The nanobody covers a face of a HicA family toxin from Calditrichota, part of a type II toxin-antitoxin system, where several strands lie beside a helix. The surface is largely hydrophobic, with acidic and basic side chains around its edges.

The target sequence is: MPESAVTRIPRIEHRKVLKAFRALGYSEDLNTPDITVLRQNAFPFRRITIPNNPAISTELIRLYLLDLKIDFEVFYNFLEAEKP

The starting nanobody, numbered sequentially rather than by an antibody scheme, is: DVQLVESGGGVVQPGGSLRLSCVASGYTDSRLYSGWYRQAPGKEREKVAHIFPVGFADYADSAKGRFTISRDESKNTVYLQMNSLRPEDTAAYYCRAFFPRSGGDYWGQGTLVTVSS

Predicted starting complex, target first:
């Protein structure tokens, strides 16, 4: 289950989060000291707000993925696409 | 026009509680990235707590375990419940909301919290 995998990974590096969303068709819309706003490149042009912490709570990401109707395994595959 | 109005500040003894309210008007999207900042005399404004559109809450270390941010979408109101207050919590507390489509930060005028015996 995608939920159990999320529970085992409490935080995700900010850089990897942005890269995964870019691969899912999002672009940086606005960047401030506190937050980065990403915007979907195609209709319906949804926006998400990502905190500019070095490591992002996986629970926050999970909530966004649920709201956007994106399977966590799909998102996770984009995180894993980059070899360390 | 978006306006943010804070209320609920006051004077309390150490160990006491207060609940701050921030009512937004002039805009109907109740799921904004929003939160609370504070500024003590002679110090820079600092983050206290934020709530994301999806309901996730994040806290500064100084607030964790004592403060709770919450949202009532039906009233366009964001709350900060402050428990176990300490003299160092004395500050002006400001509500902030960010609306990406207007490209701007919105700030209230502040509400004063004084914690003293």
């Amino acid at each position: 289950m995608p939920e159990s995998a999320v529970t085992r990974i409490p935080r995700i590096e900010h850089r990897k989060v942005l890269k995964a969303f870019r691969a899912l068709g999002y672009s940086e819309d606005l960047n401030t000291p506190d937050i980065t706003v990403l915007r979907q490149n195609a209709f319906p042009f949804r926006r998400i707000t990502i905190p500019n912490n070095p490591a992002i709570s996986t629970e926050l990401i999970r909530l966004y993925l649920l709201d956007l109707k994106i399977d966590f395994e799909v998102f996770y595959n984009f995180l894993e696409a980059e070899k360390p | 026009d978006v306006q943010l109005v804070e209320s609920g500040g006051g004077v309390v003894q150490p160990g006491g509680s207060l609940r701050l309210s921030c009512v937004a008007s002039g805009y109907t999207d109740s799921r904004l990235y929003s939160g609370w900042y504070r500024q003590a005399p002679g110090k820079e404004r600092e983050k206290v707590a934020h709530i994301f559109p999806v309901g996730f809450a994040d806290y500064a270390d100084s607030a964790k375990g004592r403060f709770t941010i919450s949202r009532d979408e039906s009233k366009n109101t964001v709350y900060l419940q402050m428990n176990s207050l300490r003299p160092e919590d004395t500050a002006a507390y400001y509500c902030r909301a960010f609306f990406p489509r207007s490209g701007g930060d919105y700030w209230g005028q502040g509400t004063l919290v004084t914690v003293s015996s």

Every structure and every effect on binding here comes from computation, not experiment.

At the outset, the binder's CDR2 lies along the target helix that carries Leu60, Leu63 and Tyr64, while CDR3 covers strand residues Leu30, Ile35 and Val37. CDR1 reaches both regions, and framework residues Tyr37 and Lys47 bond to the target's loop residue Asp34. Substitutions are always in the binder, and each round is compared with the parent sequence, the best design so far.

The first round is Phe52Val/Arg96Lys. Phe52 in CDR2 rests against the target's Thr49, Pro51 and Leu60, and Arg96 in CDR3 forms a salt bridge with Asp34. The pair is predicted to impair binding, and the complex cannot be modelled reliably. Both replacements have less reach, but either could be responsible.

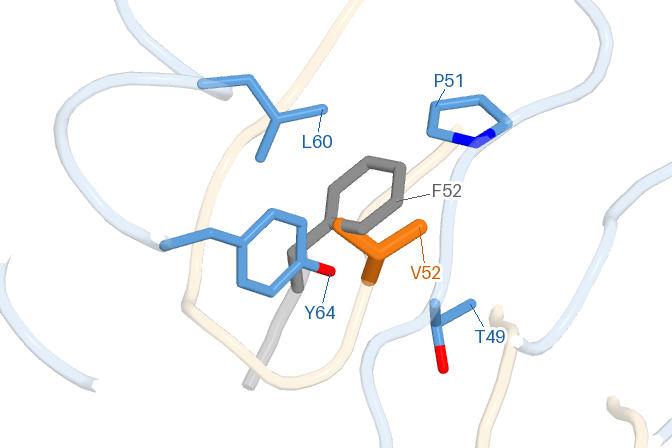
Phe52Val near Thr49, Pro51, Leu60 and Tyr64, with the old side chain gray, the new one orange and target residues blue. Each close-up shows one of several predicted models, with close polar atoms joined by dashes; the text goes by what most predictions agree on, which may be fewer bonds.

Next comes Arg31Tyr, at a CDR1 residue that pairs with Asp67 on the target helix. The variant comes out behind in the prediction, with no dependable placement. Tyrosine has no positive charge to offer the carboxylate, so the lost salt bridge is the likely cause.

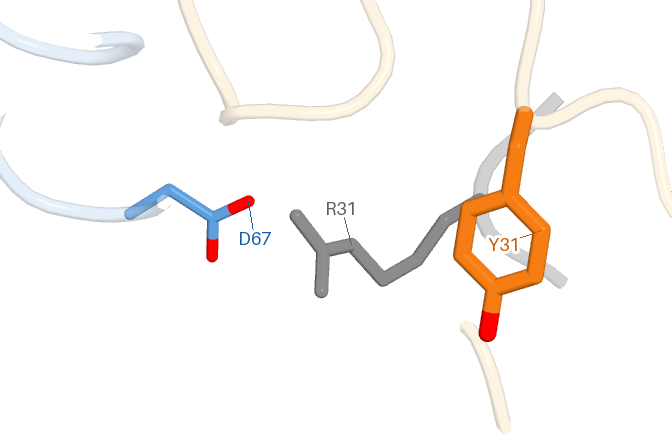
Arg31Tyr beside the target's Asp67.

Arg101Lys alters a CDR3 residue that sits close to a like charge, the target's Arg47. Predicted binding is essentially unchanged, and the parent stays. Lysine leaves a positive charge in much the same place, which probably explains the indifference.

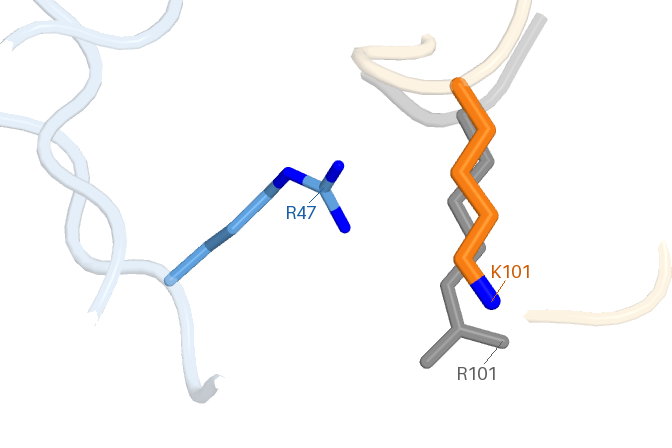
Arg101Lys beside the target's Arg47.

Phe52Tyr/Arg101Ala revisits both the ring over Thr49, Pro51 and Leu60 and the charge near Arg47. This is a predicted gain, and both substitutions pass into the parent sequence. Tyr52 keeps Pro51 and Leu60 but leaves Thr49, while Ala101 makes no lasting contact. The added hydroxyl or the removed charge might help, but their effects cannot be separated.

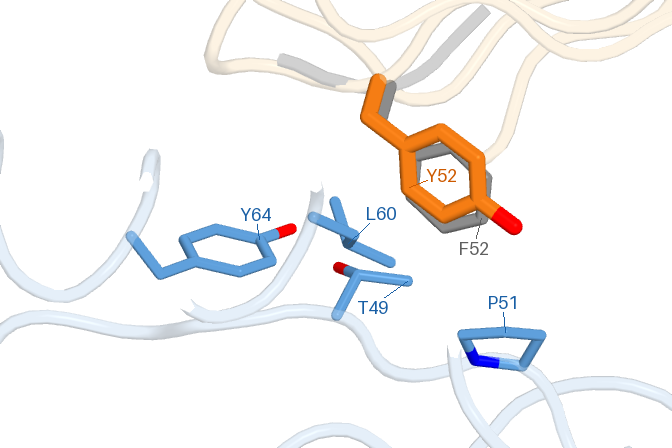
Phe52Tyr among the target's Thr49, Pro51, Leu60 and Tyr64.

In Pro53Thr/Arg96Leu/Phe98Ile, the CDR2 proline only grazes the target's Tyr64, Arg96 pairs with Asp34, and Phe98 in CDR3 spreads across Leu30, Thr32, Ile35 and Val37. The variant is predicted to bind more weakly, and its position is uncertain. Losing a salt bridge and a broad ring could each matter, as could loosening the loop.

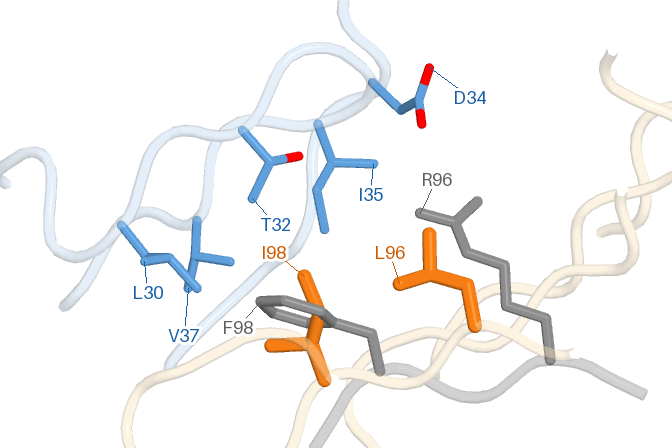
Phe98Ile and Arg96Leu facing the target's Leu30, Thr32, Asp34, Ile35 and Val37.

Phe56Ser changes the CDR2 ring that lies over the target's Ser57, Glu59, Leu60 and Leu63. The result is a large predicted loss, with no trustworthy model of the complex. A small polar side chain presumably cannot cover the two helix leucines.

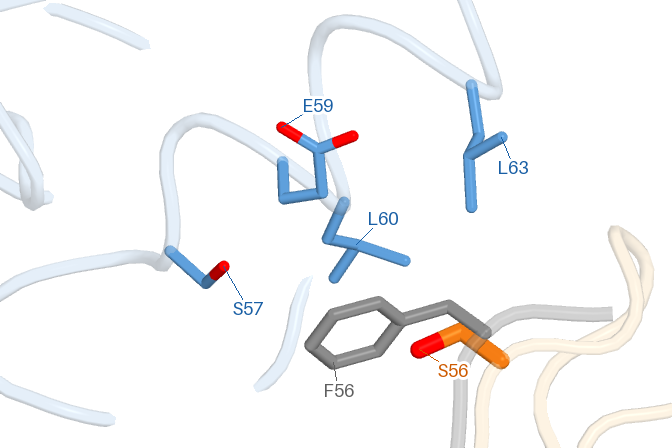
Phe56Ser against the target's Ser57, Glu59, Leu60 and Leu63.

Tyr52Leu/Phe56Arg/Phe98Gly replaces three rings, which contact Pro51 and Leu60, the start of the helix, and the strand patch around Ile35, respectively. It is expected to reduce affinity sharply, and no clear binding mode emerges. Arginine could in principle pair with the target's Glu59, but that would probably be poor compensation for so much lost hydrophobic surface.

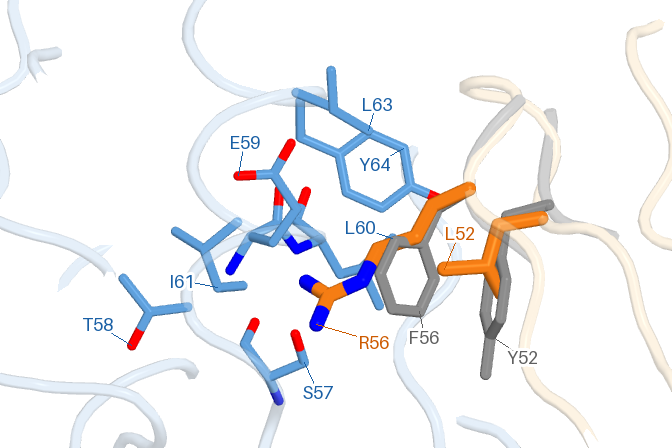
Phe56Arg and Tyr52Leu laid onto the parent's pose, near the target's Glu59, Leu60, Leu63 and Tyr64.

With Arg31Lys/Tyr52Leu/Phe56His, the partner of Asp67 changes along with the two rings that share the target's Leu60. This variant falls far behind in the prediction and cannot be placed with confidence. Lysine keeps the charge and histidine keeps a ring, though a smaller, more polar one. These resemblances appear insufficient together, without showing which change costs most.

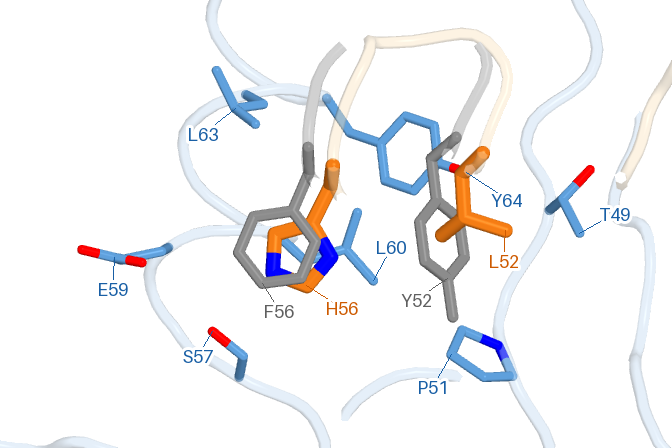
Phe56His and Tyr52Leu near the target's Pro51, Glu59, Leu60 and Leu63.

The next round is Tyr52Ile/Val54Ser/Gly103Tyr. Tyr52 covers Pro51 and Leu60, Val54 in CDR2 nestles against Leu63, Tyr64 and Asp67, and Gly103 in CDR3 just brushes Leu30. The set is predicted to impair binding severely, leaving the interface undefined. Reduced hydrophobic cover of the helix is a plausible cause, though a bulky residue in place of glycine could also disturb CDR3.

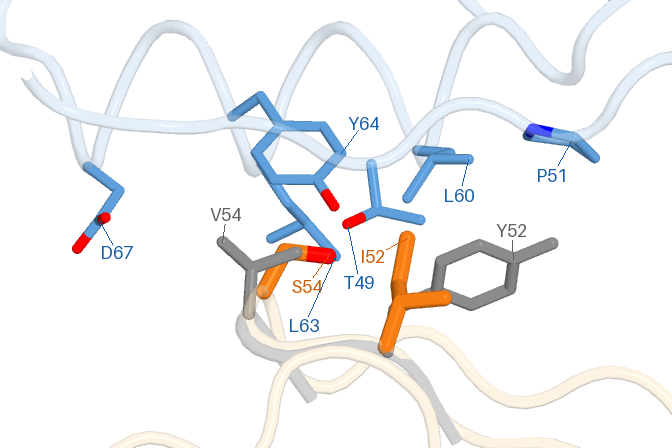
Tyr52Ile and Val54Ser laid onto the parent's pose, near the target's Pro51, Leu60, Leu63, Tyr64 and Asp67.

Tyr33Phe removes the hydroxyl from a CDR1 ring that sits on the target's Ile35 and Thr49. The variant is predicted to bind much more tightly and becomes the parent sequence. Phe33 touches the same two residues, so the contacts alone do not explain the gain. One possibility is that the hydroxyl was partly buried without a good hydrogen-bond partner, a cost that phenylalanine avoids.

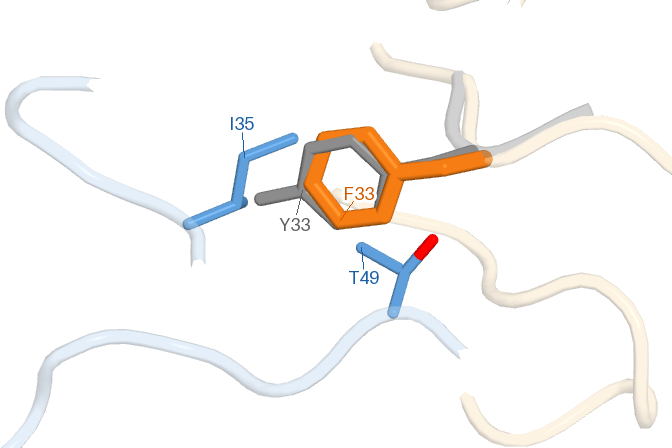
Tyr33Phe over the target's Ile35 and Thr49.

Val54Lys puts a charge where valine meets the target's Leu63, Tyr64 and Asp67. A large predicted loss follows, with no reliable pose. Despite the nearby aspartate, the site is probably too snug and hydrophobic for a long, charged side chain.

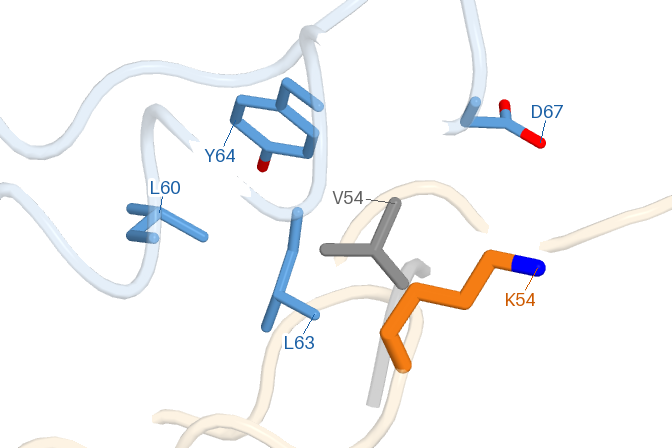
Val54Lys beside the target's Leu60, Leu63, Tyr64 and Asp67.

Phe33Val/Val54Phe/Phe56Gln changes the ring on Ile35 and Thr49, together with the two residues that flank the target's Leu63. The combination is expected to reduce affinity greatly, and the model settles on no convincing arrangement. Two rings are lost and another is added where it may not fit, so no single substitution can be blamed.

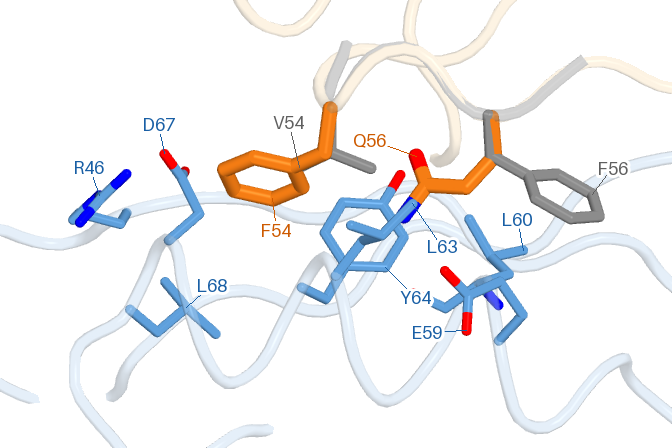
Phe56Gln and Val54Phe laid onto the parent's pose, near the target's Glu59, Leu60, Leu63, Tyr64 and Asp67.

Tyr52Pro changes only the residue covering the target's Pro51 and Leu60. It comes out far behind in the prediction, again without a credible complex. Proline lacks the flat aromatic face and may also distort the CDR2 backbone. Every nonaromatic residue tried here belongs to a losing variant, although only proline is tested alone.

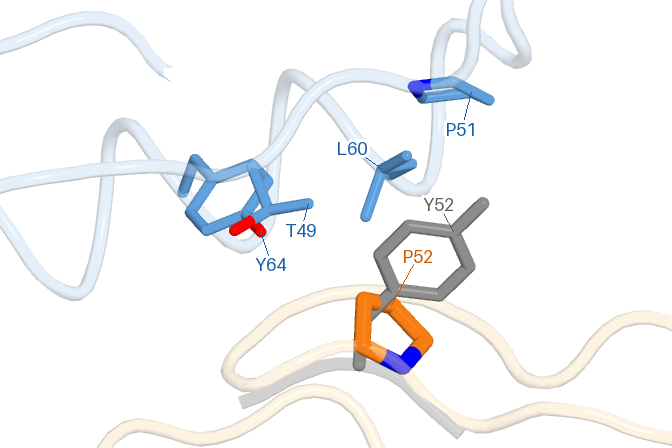
Tyr52Pro laid onto the parent's pose, near the target's Thr49, Pro51, Leu60 and Tyr64.

Phe56Trp enlarges the ring over Ser57, Glu59, Leu60 and Leu63. The prediction is about level, so phenylalanine stays. Tryptophan holds the same four contacts. Elsewhere, the binder's Tyr52 and Pro53 pick up the target's Thr49, and Pro100 lets go of Val37. The site seems to need a large hydrophobic ring without rewarding extra size.

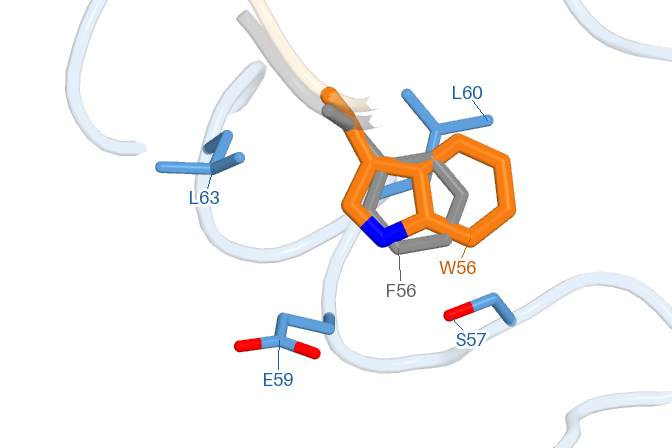
Phe56Trp against the target's Ser57, Glu59, Leu60 and Leu63.

Pro100Arg replaces a CDR3 proline that leans on the target's Val37 and Arg47. This is predicted to impair binding heavily. Arg100 makes a backbone hydrogen bond to Arg47 but brings its charge close to the target's Arg46. Tyr52 gains Thr49 and Arg96 hydrogen-bonds to Thr32, while Phe98 loses both Thr32 and Ile35. Repulsion and a shifted loop plausibly outweigh the new contacts.

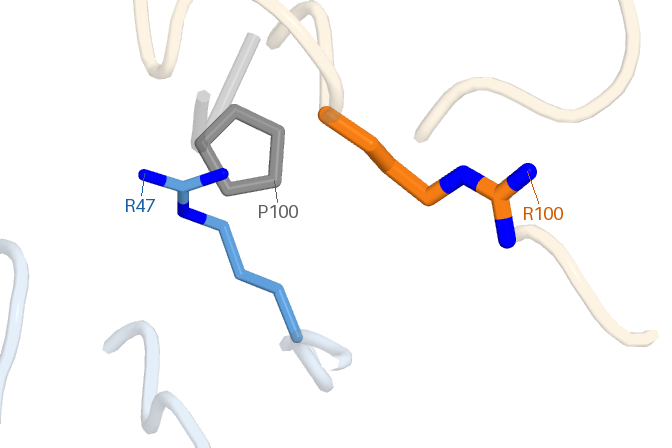
Pro100Arg near the target's Arg47, with the old binder laid onto the new pose.

Ala101Arg/Ser102Thr/Gly104Thr alters a CDR3 stretch where alanine only skims the target's Arg47 and the other two residues have no stable contact. The trio is predicted to improve binding and is kept. The restored Arg101 lies against Arg47 despite their like charges, Thr102 lightly meets Leu30, Thr104 stays clear of the target, and Phe98 gains Thr49. The threonines may steady the loop, but no substitution is isolated. The result also cautions against crediting the earlier gain to removal of Arg101's charge.

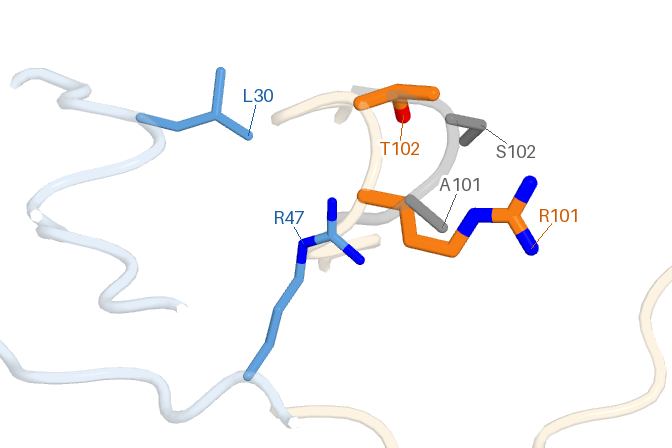
Ala101Arg and Ser102Thr near the target's Arg47 and Leu30.

This variant is the best of the run, far ahead of the start in the prediction and with a confidently modelled interface. Its net changes are Tyr33Phe/Phe52Tyr/Ser102Thr/Gly104Thr.

The final sequence is: DVQLVESGGGVVQPGGSLRLSCVASGYTDSRLFSGWYRQAPGKEREKVAHIYPVGFADYADSAKGRFTISRDESKNTVYLQMNSLRPEDTAAYYCRAFFPRTGTDYWGQGTLVTVSS

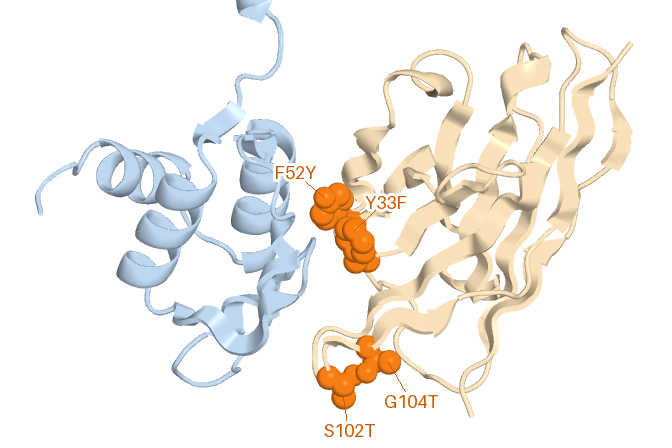
The final complex, with the target pale blue, the binder pale orange and side chains that differ from the start as orange spheres.

Against this target, the predictions favor an aromatic core. Binder position 33 prefers phenylalanine to tyrosine over Ile35 and Thr49, the clearest single gain. Position 52 suits tyrosine or phenylalanine over Pro51 and Leu60, and position 56 takes phenylalanine or tryptophan over Leu60 and Leu63. A compact hydrophobic valine fits at 54, and proline at 100 keeps contact with Val37. Around this core, the favored designs retain Arg31 for the target's Asp67. They also retain Arg96 for Asp34 and Phe98 on the strands, though those two are only ever changed alongside other residues. Position 101 is comparatively tolerant. The predictions argue against replacing the rings with small or polar side chains, losing the salt bridges, or introducing positive charge at 54 or 100.